# Fitting a helical minibinder to an N-acetyltransferase domain

How does a binder grip a surface with few large side chains to hold? The target here, an N-acetyltransferase domain-containing protein from Alphaproteobacteria, presents an alanine-rich helix beside strands bearing nonpolar side chains, with charged residues nearby. A partner must cover the nonpolar surface while accommodating those charges.

Target sequence: MQVRTAETGDAEAMSRILKAITAATGRERPSDVAFVLSTYVRHPAGILCSVAVSELNEVVGFQSLIRAVPGNPYDVEAGGGIIGTHIDPLAHRAGIGKALFAISRAAAASAGFERIDAKIGRGNHAALRYYEALSFRTYREEADAIHKVFEVTTEAS

The starting 90-residue minibinder: NDEHLGEFEEFLKELMNDPEFKKLQKQMTPEIRKKFIDYLMEFLNEYLEDLEEMDEEELENFAKIQDKKRVERGKREFLAGLKKILEEDQ

The predicted pose of the binder on its target:
Amino acid sequence: MQVRTAETGDAEAMSRILKAITAATGRERPSDVAFVLSTYVRHPAGILCSVAVSELNEVVGFQSLIRAVPGNPYDVEAGGGIIGTHIDPLAHRAGIGKALFAISRAAAASAGFERIDAKIGRGNHAALRYYEALSFRTYREEADAIHKVFEVTTEAS
Amino acid sequence: NDEHLGEFEEFLKELMNDPEFKKLQKQMTPEIRKKFIDYLMEFLNEYLEDLEEMDEEELENFAKIQDKKRVERGKREFLAGLKKILEEDQ
Repeated sequence: MQVRTAETGDAEAMSRILKAITAATGRERPSDVAFVLSTYVRHPAGILCSVAVSELNEVVGFQSLIRAVPGNPYDVEAGGGIIGTHIDPLAHRAGIGKALFAISRAAAASAGFERIDAKIGRGNHAALRYYEALSFRTYREEADAIHKVFEVTTEAS
Repeated sequence: NDEHLGEFEEFLKELMNDPEFKKLQKQMTPEIRKKFIDYLMEFLNEYLEDLEEMDEEELENFAKIQDKKRVERGKREFLAGLKKILEEDQ
């Protein structure tokens, strides 16, 4: 497995991952290639979008880190990072999410972010467990979503 | 496999606390940040490749032997390589 920056040519594979997640969870969300390009690969506030690629040269996951701008659709305080993680539910390799986050955490630090926000659907138990395992903590709960934060510049824990 | 990323995570912690990196961080432009991220991805991918070449016994031994000298050497190697990459743009 390797991690690299997402390219426009990855958009079809990324779209298939989003559709596979919808099929596995029943959670509907935008997943077409145009959405992937605008939201992940070419996001105007994007810091990094990375892909995990298998030994068979298949995209098996991706992670997006964007800057939180005023008025963002996640209702997150401006100035930090916003992260989204999408892993092919059929991928059997452990460590995909950890490898992606190792790079995204470093990218957030290099961009001067003090925090990284994740907004997680309340019923998305896999994503909740993933971010908790990465030491994200819950700081806000809504009817449909849980907000977790990772503190990038916290003194050595 | 997840447990074997612990040494890379310690390397990142040591790197981000290193005075040479902190000096560079104050000078980060989007261009310098991209070079830093690209080079860090090369380090991660070499680390992952090395782990993938190990059998189960080698992985167990690697996980039991956390080597602070290995982390420090990796940090020094990374900082030296990054400096060369950034100097080539001047």

All structures and binding effects described here are computed predictions, not measurements. Each step makes one or more replacements in the parent sequence, meaning the best design so far, and is judged against it.

## 1. F36I

The predicted effect of F36I on binding is strongly unfavorable. In the binder's third helix, F36 lies against target A106 and S110, whereas the variant cannot be placed reliably. A broad ring probably covers these small residues in a way that branched isoleucine cannot.

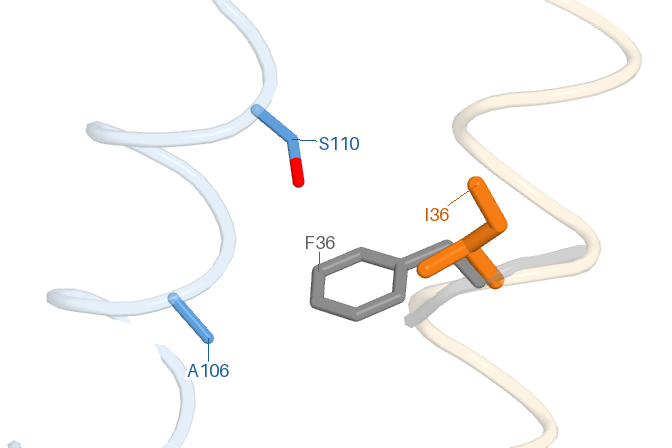
F36I beside target A106 and S110, with the old side chain gray, the new one orange and target residues blue. The close-ups each come from a single predicted structure, whose polar contacts are dashed; a bond that most other predictions lack is treated as absent in the text.

## 2. Q25E and L44E

With Q25E and L44E, modelled binding suffers greatly. Binder Q25, in the second helix, hydrogen-bonds to the backbone of target A109, while binder L44, in the third, nestles against target V3, A99 and I103. The variant has no dependable bound model. Burying a charge at position 44 is a likely cause, although either replacement could contribute.

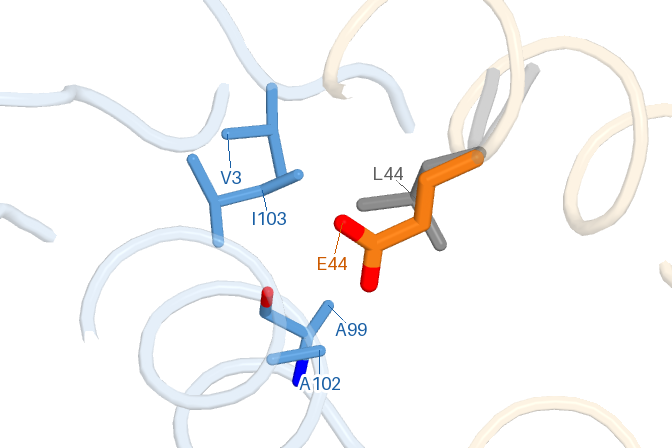
L44E laid onto the earlier design's pose, among target V3, A99, A102 and I103.

## 3. D2N and L48P

What D2N and L48P do to predicted binding is reduce it. Binder D2, in the opening loop, rests on target K98, and binder L48, in the third helix, on target M1. Neither new residue keeps a steady contact, and binder E52 loses its hydrogen bond to the target M1 backbone. Proline may distort the helix, but its effect is not isolated.

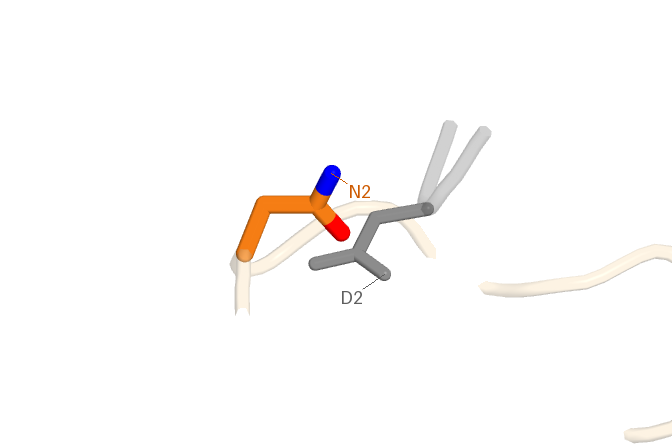
D2N with the old binder laid onto the new pose and no target residue close enough to draw.

## 4. E3D

In the E3D variant, predicted recognition of the target is greatly improved. Binder E3 has no lasting partner, but D3 settles against target A94, G95 and K98 and forms a salt bridge with that lysine. Since the charge is unchanged, the shorter side chain probably positions it better. E3D enters the parent sequence.

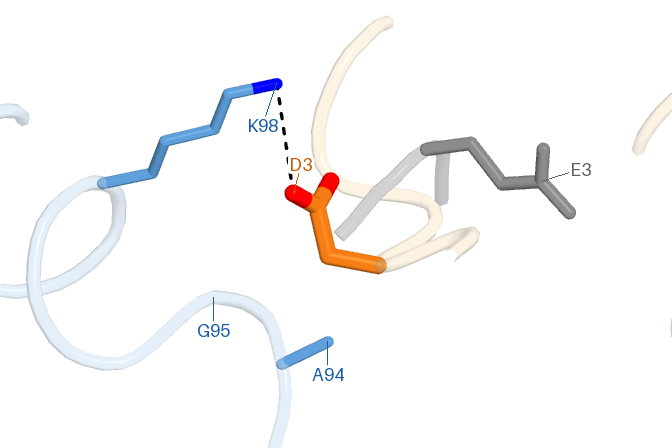
E3D near target A94, G95 and K98, with the old binder laid onto the new pose.

## 5. R33E and L48K

Put simply, R33E and L48K are expected to make the binder stick far less tightly. Binder R33, in the third helix, contacts target I47, S110 and A111, close to the like charge of target R67. Reversing its charge looks attractive, yet no convincing complex emerges. Losing arginine's packing may be responsible, as may putting lysine where binder L48 meets target M1.

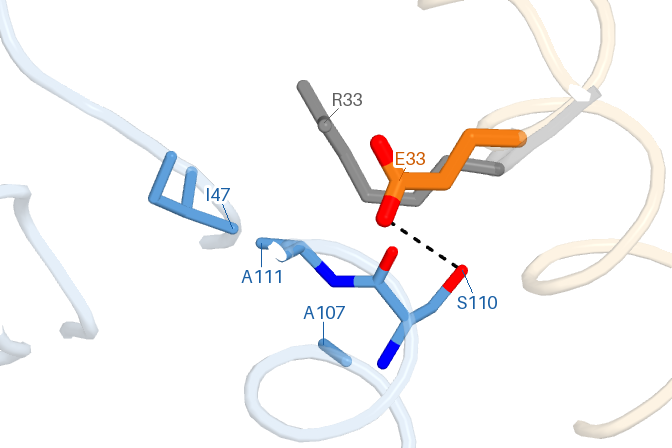
R33E beside target I47, A107, S110 and A111.

## 6. D38R

The computed effect of D38R on binding is very unfavorable. Binder D38, in the third helix, only grazes target T5, yet the variant's placement becomes uncertain. So faint a contact does not explain so large a loss.

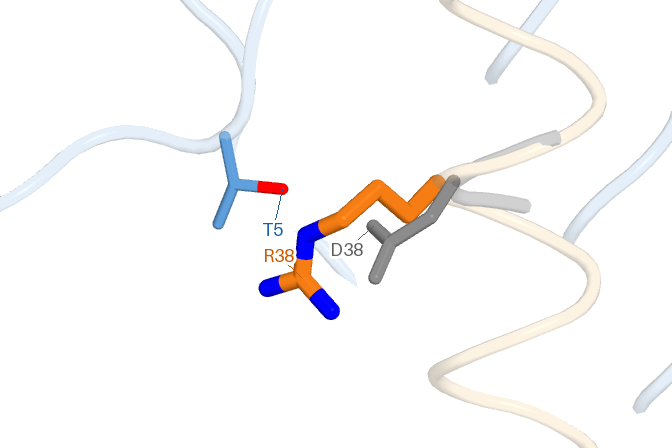
D38R laid onto the earlier design's pose, beside target T5.

## 7. L48F and E52R

As for L48F with E52R, predicted binding suffers. Binder F48 keeps the contact with target M1 and reaches target A99, which binder L44 no longer touches. Farther along the helix, R52 lies against target E55, but E52's salt bridge to target R93 and hydrogen bond to the M1 backbone are gone. Those losses may outweigh any relief from repulsion by E55.

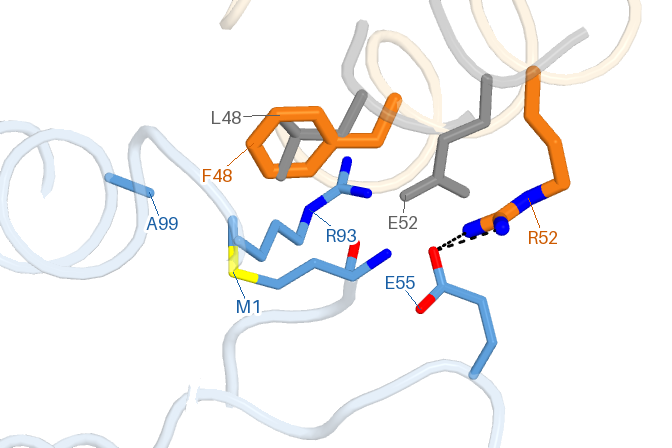
L48F and E52R with target M1, E55, R93 and A99.

## 8. N1L and L44D

Relative to the parent sequence, N1L with L44D sharply reduces modelled binding. No trustworthy arrangement is found for the variant. Binder N1 has no regular contact to lose, so suspicion falls on position 44, which faces nonpolar target V3, A99 and I103. As in step 2, a carboxylate probably suits this patch poorly, though neither step tests it alone.

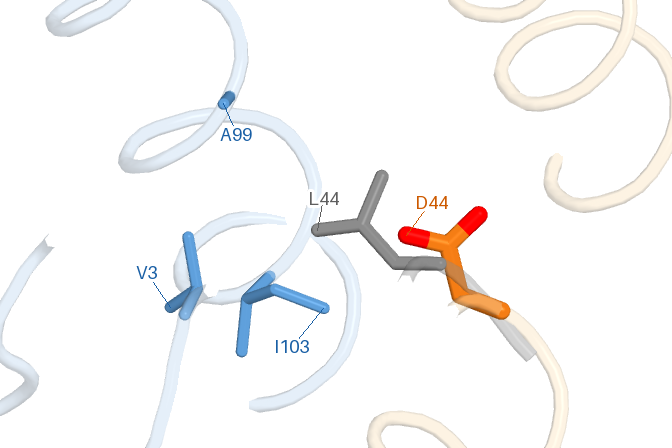
L44D among target V3, A99 and I103.

## 9. R33Y

In the R33Y variant, computed recognition is much poorer than in the parent sequence. Binder Y33 retains target I47 and S110, gives up A111, and both touches target A107 and hydrogen-bonds to its backbone. Binder M16 also shifts from target R105 to A106. These exchanges do not readily explain the drop, and they show that a new hydrogen bond guarantees no gain.

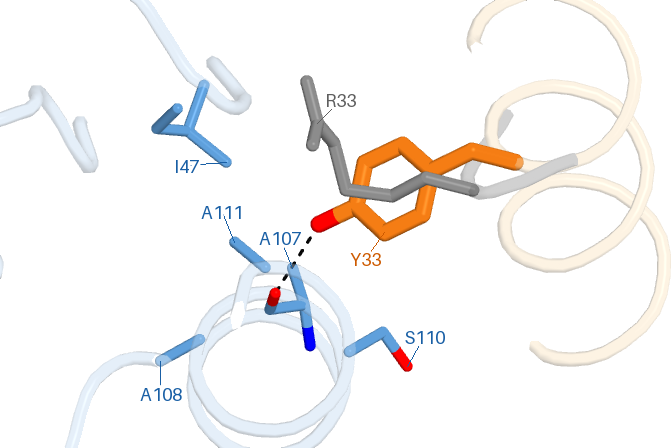
R33Y with target I47, A107, A108, S110 and A111.

## 10. F8V

Simply stated, F8V makes the modelled binder hold far less tightly. In the binder's first helix, F8 covers target A102, which valine scarcely reaches. Binder D3 also loses target A94 and G95, and binder L44 loses target V3, suggesting that the smaller side chain unsettles neighboring packing.

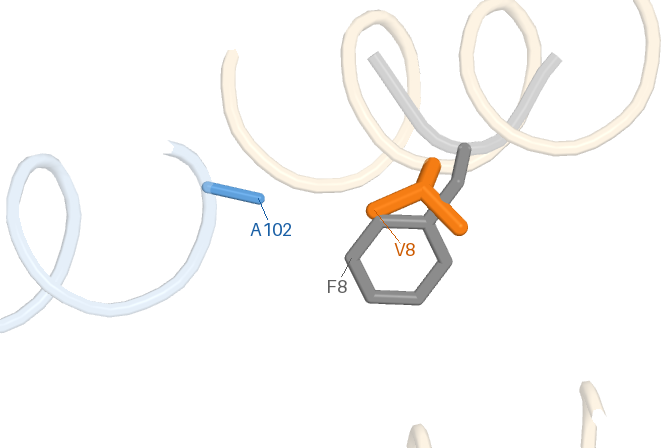
F8V beside target A102.

## 11. F36L and D38S

The predicted effect of F36L with D38S is strongly unfavorable. Binder L36 loses target A106 and merely brushes S110, while binder S38 gives up the faint contact with target T5. Binder I37 picks up A106, but binder D3 and L5 slip from target A94 and G95, respectively. Together with step 1, this suggests that aliphatic side chains substitute poorly for the ring at position 36.

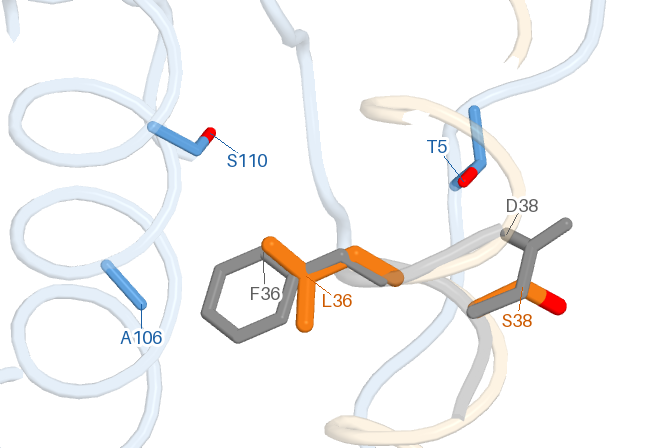
F36L and D38S with target T5, A106 and S110.

## 12. K13E and M16L

With K13E and M16L, predicted binding improves. Both sit in the binder's first helix. Where K13 has no stable partner, E13 forms a salt bridge with target R105. Binder L16 keeps methionine's contacts with target R105 and A109 and adds A106. Charge pairing and closer packing could each help, and their shares cannot be separated. Both replacements join E3D in the parent sequence.

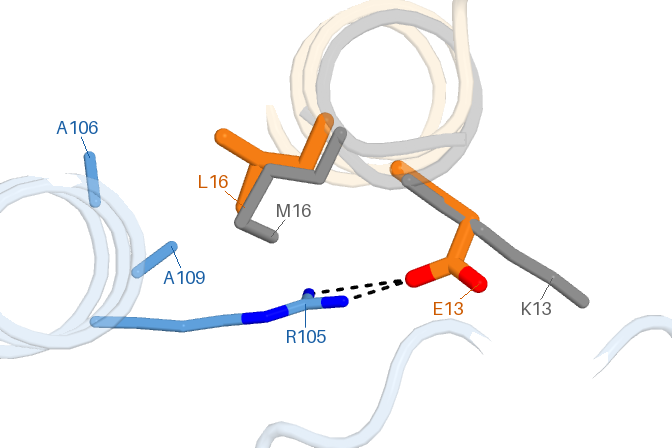
K13E and M16L with target R105, A106 and A109.

## 13. L5M and Q66I

What L5M and Q66I do to computed binding is essentially nothing. In the binder's first helix, M5 preserves leucine's contacts with target K98 and A99 but drops G95. Binder position 66, in a loop, has no persistent target contact before or after. The parent sequence stays unchanged.

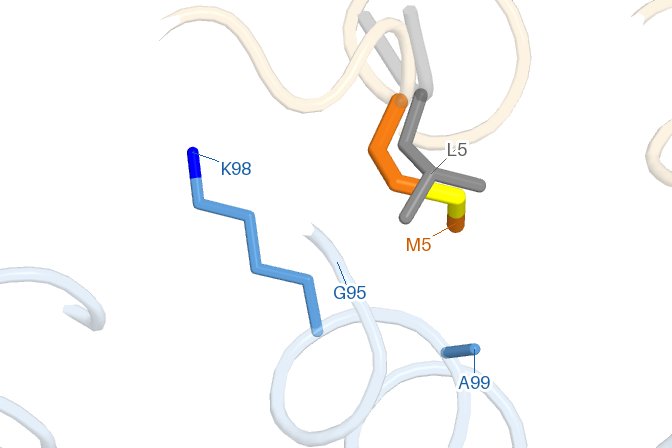
L5M beside target G95, K98 and A99.

## 14. F8L

In the F8L variant, predicted recognition is poorer than in the parent sequence. Binder L8 still meets target A102, but binder D3 loses target A94 and G95 along with its salt bridge to K98. Valine also disturbs D3 in step 10, so the phenylalanine ring may help seat the opening loop.

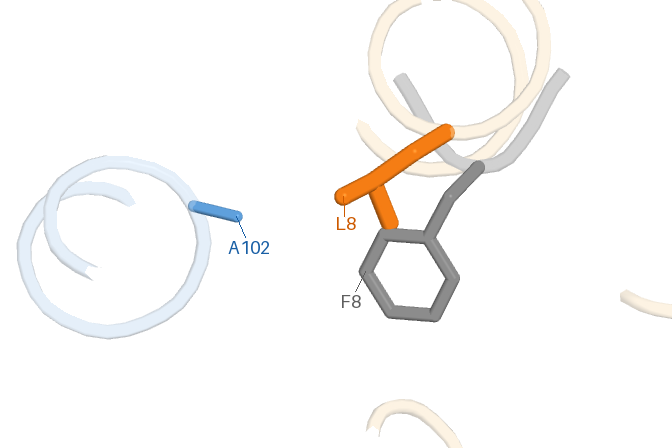
F8L beside target A102.

## 15. N45I

In short, N45I is expected to loosen the binder's grip. Binder N45, in the third helix, touches target Q2 and hydrogen-bonds to the backbone of target V3. Isoleucine keeps the Q2 contact, but its side chain cannot form that bond. New packing between binder M41 and target V3 apparently does not compensate.

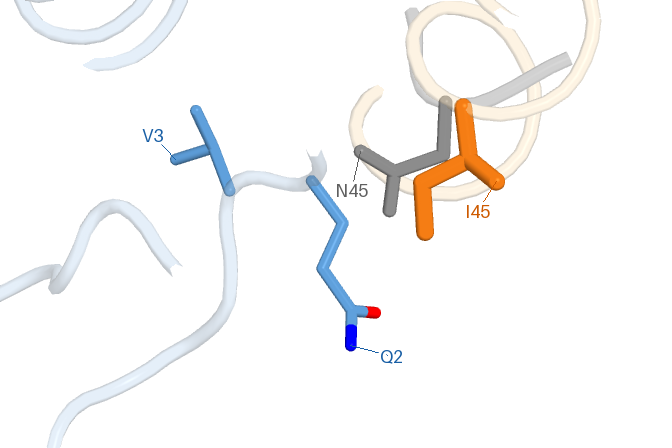
N45I beside target Q2 and V3.

## 16. L5M

The modelled effect of L5M alone on binding is about nil. Methionine again retains target K98 and A99 while losing G95, suggesting that either nonpolar side chain serves here and that Q66I hides no sizeable effect in step 13. The replacement is not kept.

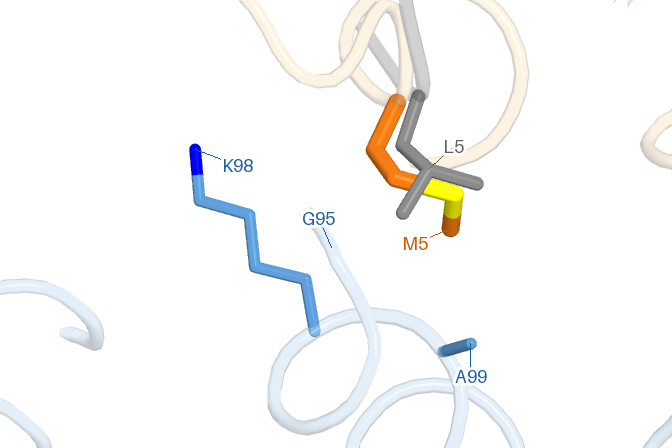
L5M on its own, beside target G95, K98 and A99.

## What the predictions favor

The best design carries E3D, K13E and M16L. It is predicted to bind far better than the starting design, with a confidently modelled interface.

Final sequence: NDDHLGEFEEFLEELLNDPEFKKLQKQMTPEIRKKFIDYLMEFLNEYLEDLEEMDEEELENFAKIQDKKRVERGKREFLAGLKKILEEDQ

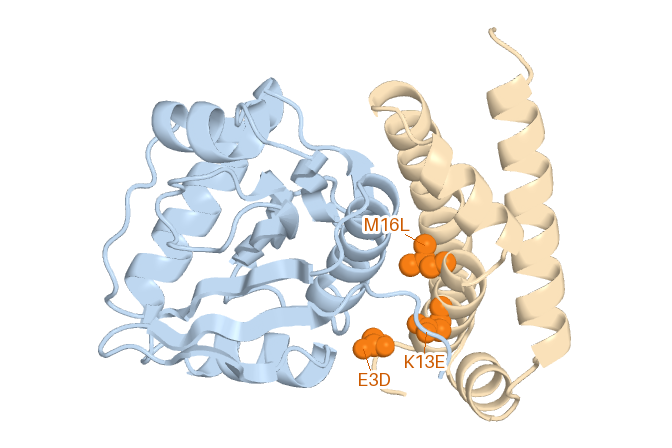
The whole final complex, with the target pale blue, the binder pale orange and side chains that differ from the start shown as orange spheres.

The predictions favor a nonpolar center with large side chains over the target's small ones: phenylalanine at binder position 8 against target A102, and at position 36 against target A106 and S110. Binder L44 covers the patch around target I103, while binder position 5 accepts leucine or methionine.

Around that center, they favor acidic residues facing the target's basic ones, most clearly binder D3 against target K98. Binder E13 against target R105, introduced alongside L16, and binder E52 against target R93 fit the same pattern, though their evidence comes from paired replacements. They also favor keeping binder N45 for its hydrogen bond to the target backbone, and binder R33 and D38 for less evident reasons.

The changes to avoid, on these predictions, are trading either ring for a smaller aliphatic side chain, removing the hydrogen bond at binder position 45 and, probably, putting a charge at position 44 or proline at position 48.